Mutating a nanobody against a Chloroflexota Hpt domain-containing protein

Target, an Hpt domain-containing protein from a Chloroflexota bacterium: MPLDHSALEKYREFMGEDADAFIADLVQTFLTSAPKALEEMKTLLASEKRAEFVRAAHTLKSNSATVGANELRQLCEMMERQGNTVDAAALGTLLAQAVQEYQQAQNDLKALLGK

Starting nanobody, numbered sequentially along the chain: QVQLVESGGGSVQAGGSLRLSCAASGNISSFPFIGWFRQAPGKEREGVAALYISLASGYYADSVKGRFTVSLDNAKNTVYLQMNSLKPEDTALYYCAAMANILPANKFGPSAYDYWGQGTQVTVSA

The two are predicted to dock like this:
Amino acid sequence: MPLDHSALEKYREFMGEDADAFIADLVQTFLTSAPKALEEMKTLLASEKRAEFVRAAHTLKSNSATVGANELRQLCEMMERQGNTVDAAALGTLLAQAVQEYQQAQNDLKALLGK
Amino acid sequence: QVQLVESGGGSVQAGGSLRLSCAASGNISSFPFIGWFRQAPGKEREGVAALYISLASGYYADSVKGRFTVSLDNAKNTVYLQMNSLKPEDTALYYCAAMANILPANKFGPSAYDYWGQGTQVTVSA
């Protein structure tokens, strides 16, 4: 489930000659913020703060879409949709999968920045 | 709810300069883009400048490139639009707007922006 490169390449239409710098900054911002969001979601789930958990899932979904991390986006959409209704164990399983998908996205995004 | 307030509009003669300010009630640096738009009577609202906050990179419509400069003063929580070499065609109501999430939409497209100010009038006489 590689990155959706078309999401990032579309920014070249909008950003012109600054597109490489914009894409790099967008990716770096995601790499900085997403692991913090996932750790926050772990804390919110453990504290049974479901409305805040759903809000965090929504934000990470949007940020994942922005960089083309579609598998992470899909997991965030599931956690957003189910966060107020499923038990903590089921939600914890989804969150663990999201952490794994983040690690794959991180590797792909770092490779994109290295080239 | 974020509120944006423009100021600095007024009347000037062609060739003159004005600086518009966009102050935010929340942290203006939390938005990926701040845009400046204008609307002349009988015309559609058009984007003239956009600031990518993270890199402080300014982008400009062709009609204002080289004359307008957008900038951030993070300490004052304010984005500025410096308008130089003003022309009568620049006469319009000027709005600042904030983009909440980066979308595939055009940075000069009004539909990409979620929060809007009330506008400040700029009038340039021949």

All structures and outcomes here came from predictions of the interface, and none was tested experimentally.

1. The first candidate carried S54→K in CDR2, where the serine had hydrogen-bonded to target D25. It scored below the starting nanobody, which remained the reference. No reliable binding mode was predicted, so although lysine can pair with aspartate, there was no evidence that it did so here.

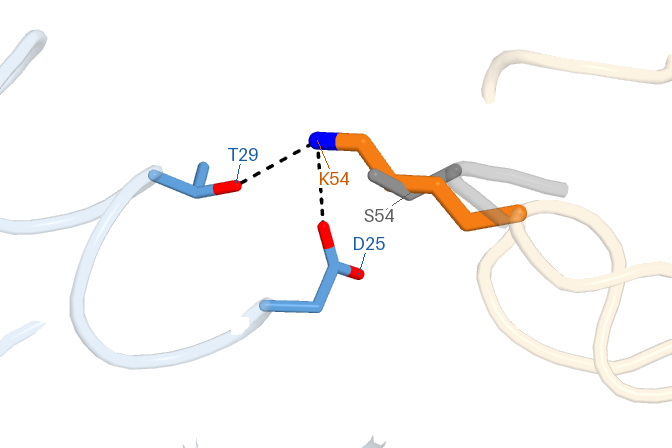
S54→K near target D25 and T29, with the old side chain in gray, the new one in orange and target residues in blue. Only one of the repeated predictions is pictured each time, with dashes for its possible hydrogen bonds; a bond that most other predictions lack is treated as absent in the text.

2. K107→M changed a CDR3 lysine that had hydrogen-bonded to the backbone of target F14 and rested against target M15. This candidate scored above the reference and replaced it. The methionine lay against both F14 and M15, while binder I102 gained a backbone hydrogen bond to target T66 and binder P104 reached target A7. An uncharged, flexible side chain probably suited the hydrophobic F14 and M15 patch well enough to outweigh the lost hydrogen bond.

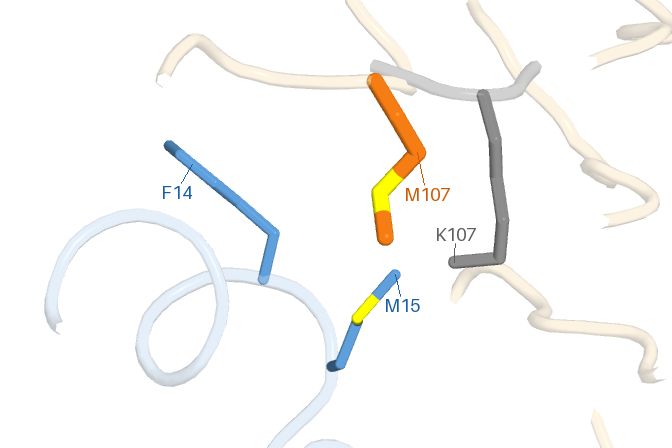
K107→M beside target F14 and M15.

3. With M107 carried forward, Y52→H, S54→A and I102→T were made together. Binder Y52 had contacted target F22 and D25, both Y52 and S54 had hydrogen-bonded to D25, and I102 had touched target Y11, F22 and T66. The combination scored far below the reference. The nanobody could not be placed with confidence. Less nonpolar cover for F22 and fewer partners for D25 were plausible causes, but no single mutation could be blamed.

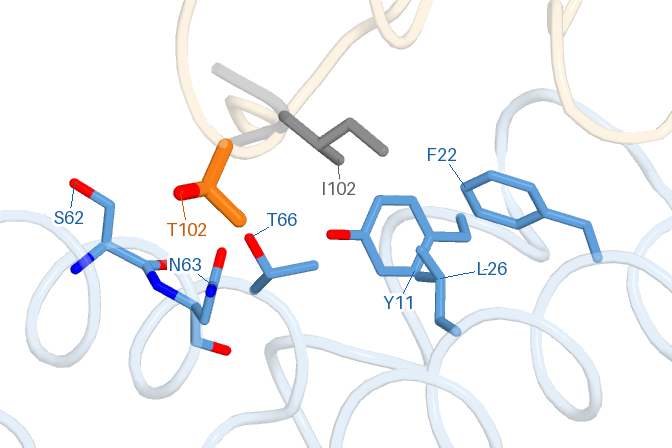
I102→T overlaid on the earlier pose, with target residues including Y11, F22 and T66.

4. Next came L55→P, N106→D and F108→N. Binder L55 had sat against target A21 and D25, while N106 contacted target F14 and F108 only grazed it. The result fell far below the reference, with no dependable model of the complex. Proline may have distorted CDR2, or the new polar groups may have suited F14 poorly, but these effects could not be separated.

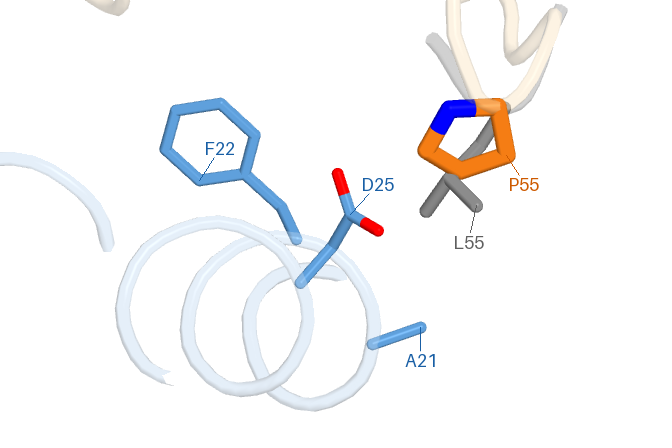
L55→P overlaid on the earlier pose, near target A21, F22 and D25.

5. This candidate combined Y52→I, Y59→R and L103→A. Binder Y52 had engaged target F22 and D25, Y59 had covered target M15 and D18, and L103 had just brushed target Y11. It scored far below the reference and gave no convincing docking arrangement. Removing both CDR2 aromatic rings may have taken away too much contact surface, although the leucine mutation could also have contributed.

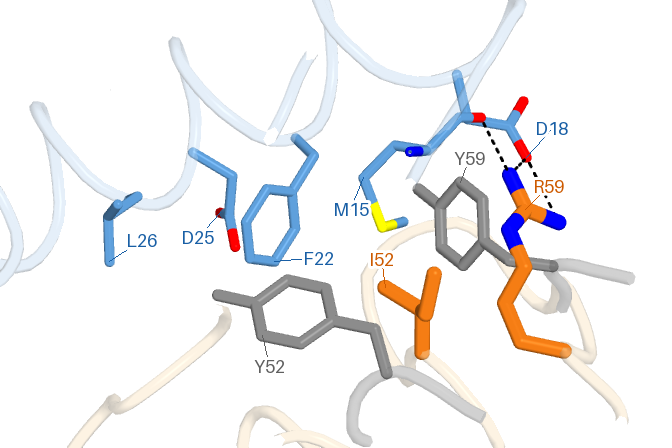
Y52→I and Y59→R with target M15, D18, F22, D25 and L26.

6. I53→V shortened a CDR2 residue that had no consistent contact with the target. The valine version scored below the reference, and its placement was uncertain. The contacts did not explain this loss. One possibility was that isoleucine helped support the loop between binder Y52 and S54.

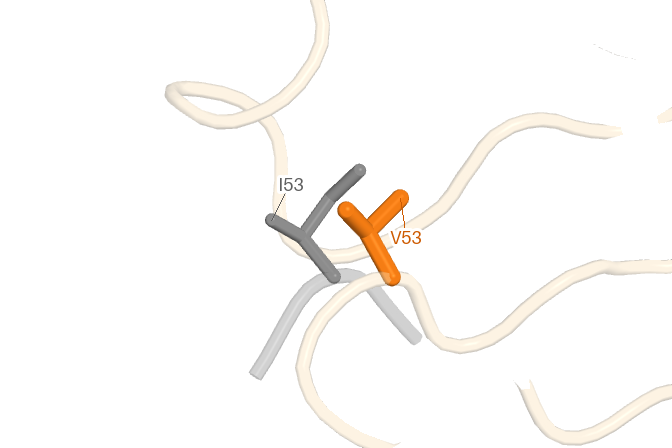
I53→V, with no target residue close enough to be drawn.

7. Y52→K alone replaced the tyrosine that lay against target F22 and hydrogen-bonded to target D25. The candidate landed far below the reference. No trustworthy complex emerged, which suggested that a positive charge near D25 could not substitute for a ring and hydroxyl that served a nonpolar and an acidic neighbor at once.

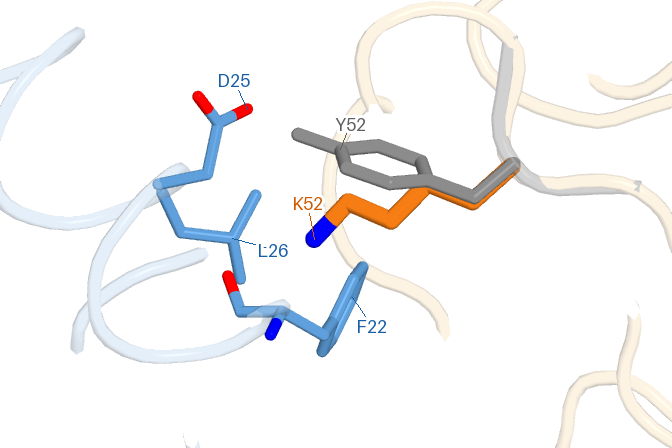
Y52→K overlaid on the earlier pose, near target F22, D25 and L26.

8. S54→K was tried again, now with N101→D and P110→V in CDR3. Binder S54 had hydrogen-bonded to target D25, N101 had only skimmed target S62, and P110 had no regular target contact. This candidate scored far above the reference, and all three mutations were carried forward. The nanobody shifted on the target, with K54 forming a salt bridge to D25, D101 lightly touching target T29 and V110 making no lasting contact. Binder L55 now met target D18, S57 hydrogen-bonded to D18, and Y59 reached target F14. In exchange, Y52 and L55 stopped packing against D25, and I102 left target Y11. Since S54→K alone had scored below the starting design, its salt bridge probably depended on the surrounding sequence, which by now also included M107. The gain could only be assigned to the combination.

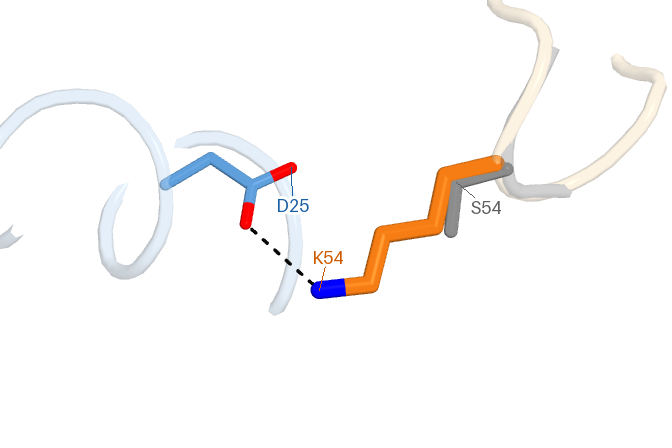
S54→K beside target D25, with the old binder overlaid on the new pose.

9. Y52→H was then made by itself in the new reference, where the tyrosine still contacted target F22 and hydrogen-bonded to target D25. It scored far below, and the prediction did not settle on a binding mode. Histidine is aromatic and can form hydrogen bonds, but it was probably too short or too polar to do both of tyrosine's jobs.

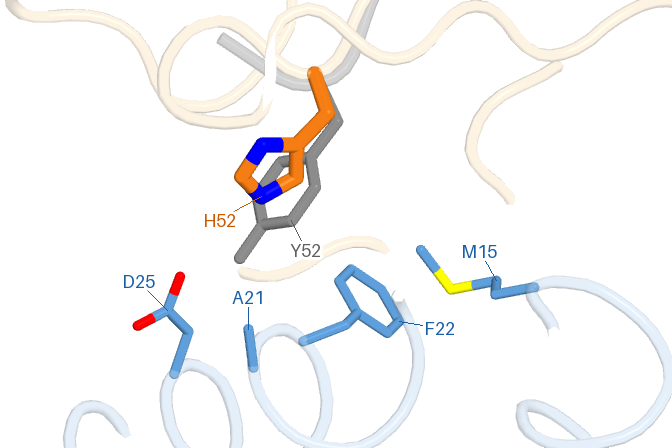
Y52→H overlaid on the earlier pose, with target M15, A21, F22 and D25.

10. D101→T altered a CDR3 residue with only a glancing contact to target T29. That put the candidate far below the reference and left its orientation unresolved. So slight a contact did not account for the drop. The aspartate's charge or its influence on loop shape may have mattered, or the branched threonine may have fitted the loop badly.

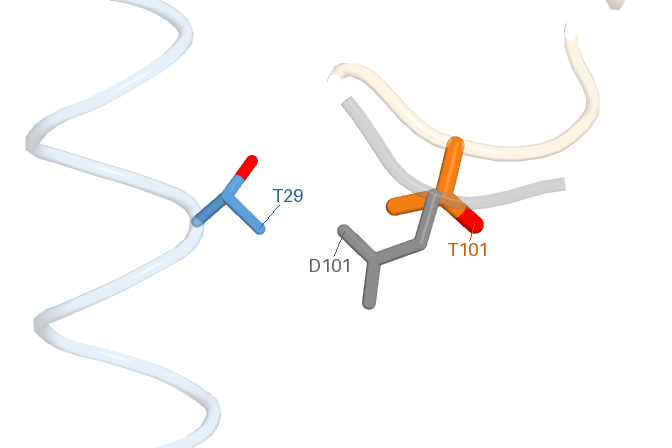
D101→T near target T29.

11. F33→Y added a hydroxyl to the CDR1 ring that rested on target F22. The candidate scored far below the reference, without a credible bound arrangement. The hydroxyl may have crowded this nonpolar spot or been buried without a hydrogen-bond partner.

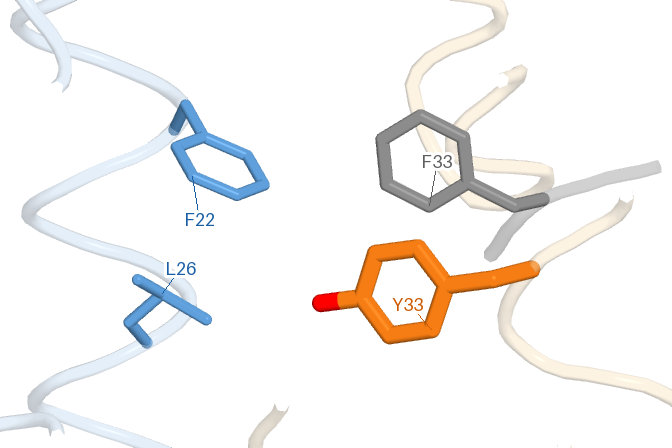
F33→Y beside target F22 and L26.

12. Y52→P put proline in place of the tyrosine spanning target F22 and D25. It came in far below the reference and yielded no reliable complex. Proline offers neither an aromatic face nor a hydroxyl, and it restricts the backbone. Together with the lysine and histidine results, this suggested that the position depended on tyrosine's particular reach and chemistry.

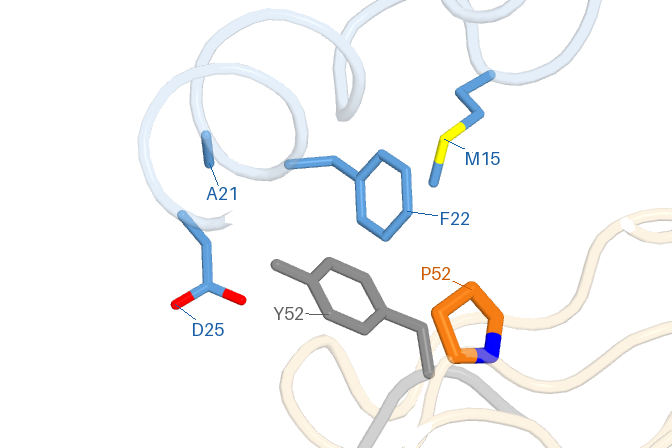
Y52→P with target M15, A21, F22 and D25.

13. P104→K replaced a CDR3 proline whose backbone had hydrogen-bonded to target T66. Scoring far above the reference, this candidate became the new one. The lysine itself made no consistent target contact. Instead, binder L103 gained a backbone hydrogen bond to T66 while losing its packing there, and binder A105 lost its backbone hydrogen bond to target Y11 and its packing against target F22. These exchanges did not clearly explain so large a gain. Removing proline's constraint may have let the loop settle more favorably, though the added charge could also have helped.

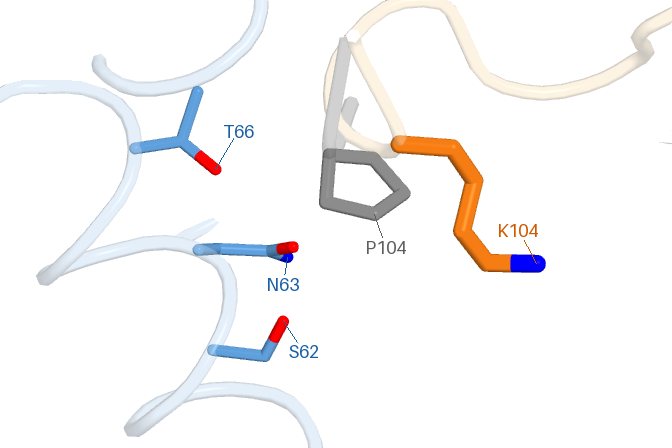
P104→K near target S62, N63 and T66.

14. Y59→I changed a CDR2 tyrosine that had lain across target F14, M15 and D18 and hydrogen-bonded to D18. The candidate scored below the reference. Isoleucine kept only the M15 contact. Binder M107 traded F14 and M15 for target Y11, and binder Y52 lost a hydrogen bond to the backbone of target A21, although binder A105 regained its bond to Y11. The smaller side chain apparently could not cover the hydrophobic patch and reach its acidic edge as tyrosine had.

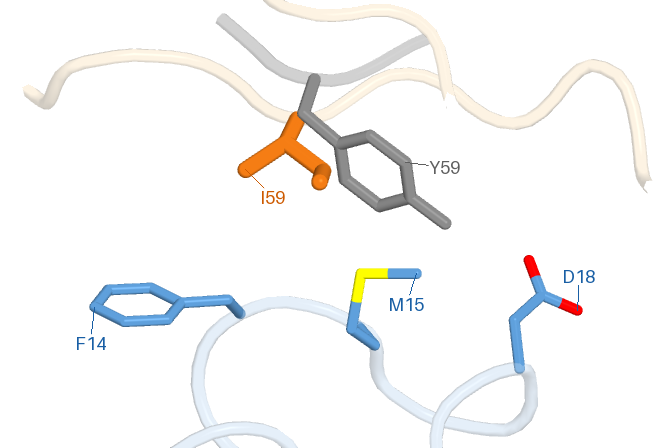
Y59→I beside target F14, M15 and D18.

15. F33→Q, I102→R and A105→L were introduced together. Binder F33 had contacted target F22, I102 had nestled against target F22, D25, L26 and T29, and A105 had lightly touched target Y11, F22, L26 and T66. The set scored far below the reference. R102 formed a salt bridge with D25 and kept L26, and L105 packed against Y11, F22 and L26. However, R102 no longer covered F22 or T29, and Q33 hardly reached F22. Among other rearrangements, binder Y59 lost its hold on target D18 and Y52 lost its bond to target A21. The new contacts probably failed to offset the disrupted ones, though no individual mutation was isolated as the cause.

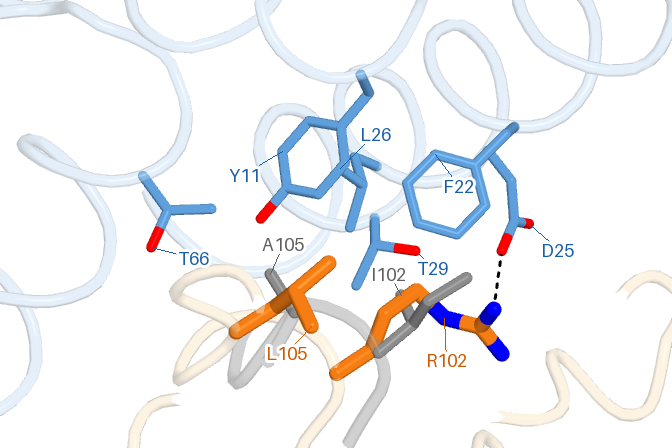
I102→R and A105→L among target Y11, F22, D25, L26, T29 and T66.

16. L103→E replaced a CDR3 leucine that had fitted against target L26, T29, F30 and N63, with its backbone hydrogen-bonded to target T66. This candidate ended up far below the reference. Glutamate kept T29 and N63 and hydrogen-bonded to target S33 and N63, but lost L26, F30 and the T66 bond. Binder Y52 also lost its bond to target A21. The added polar contacts were likely a poor trade for hydrophobic packing, given the cost of partly burying a charge.

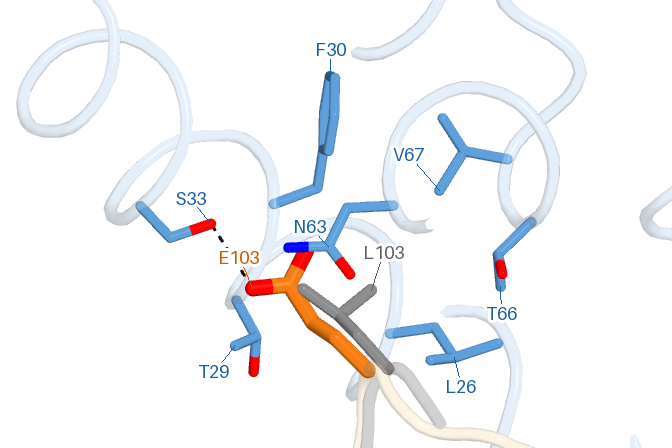
L103→E with target residues including L26, T29, F30, S33 and N63.

17. L103→K put a positive charge in place of the same leucine, next to target L26, T29, F30 and N63. It also scored far below the reference. Lysine made only marginal contact with L26, T29 and N63. Binder I102 exchanged its packing against T29 for a backbone hydrogen bond, and A105 contacted target Y11. With both charges doing badly, the simplest inference was that this site favored a nonpolar side chain.

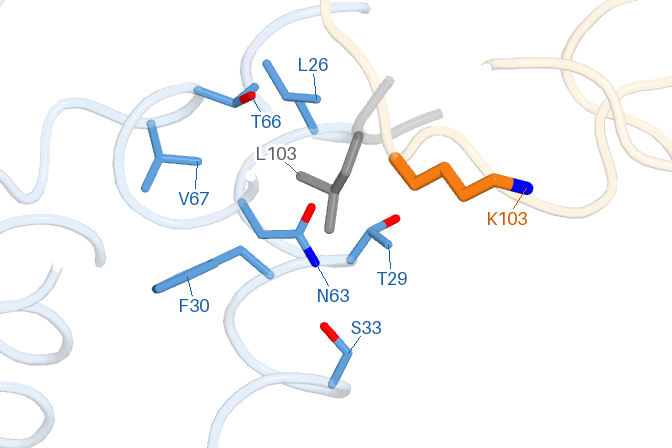
L103→K with target residues including L26, T29, F30 and N63.

The best design overall was candidate 13, which carried S54→K, N101→D, P104→K, K107→M and P110→V. It scored far above the starting nanobody, and its interface was predicted with confidence.

Final sequence: QVQLVESGGGSVQAGGSLRLSCAASGNISSFPFIGWFRQAPGKEREGVAALYIKLASGYYADSVKGRFTVSLDNAKNTVYLQMNSLKPEDTALYYCAAMADILKANMFGVSAYDYWGQGTQVTVSA

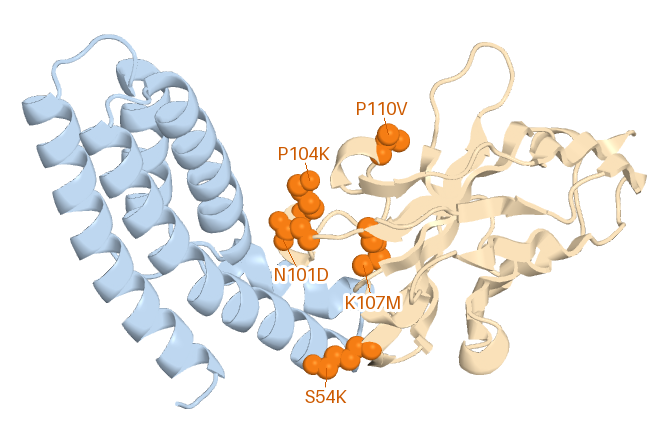
The whole final complex, with the target in pale blue, the binder in pale orange and the side chains that differ from the start as orange spheres.

On this helical target, the predictions favored nonpolar cover for the hydrophobic surface and polar partners for the aspartates beside it. Binder F33, Y52 and I102 gathered around target F22, and a leucine at binder position 103 covered target L26 and F30. Binder Y59 and an uncharged M107 covered target F14 and M15, with F108 also on F14. Tyrosine was preferred at binder positions 52 and 59, where it both packed and hydrogen-bonded, to target D25 and D18 respectively. Binder S57 gave D18 another partner, and K54 paired with D25, though that lysine was part of a gain only alongside other mutations.

Within CDR3, the predictions also preferred aspartate to threonine at 101 and lysine to proline at 104, despite little direct contact from either. They disfavored replacing binder Y52 or Y59, adding a hydroxyl to F33, shortening I53 or putting either charge at 103. New salt bridges and hydrogen bonds did not rescue candidates that gave up much of the existing packing around target F22, L26 and F30.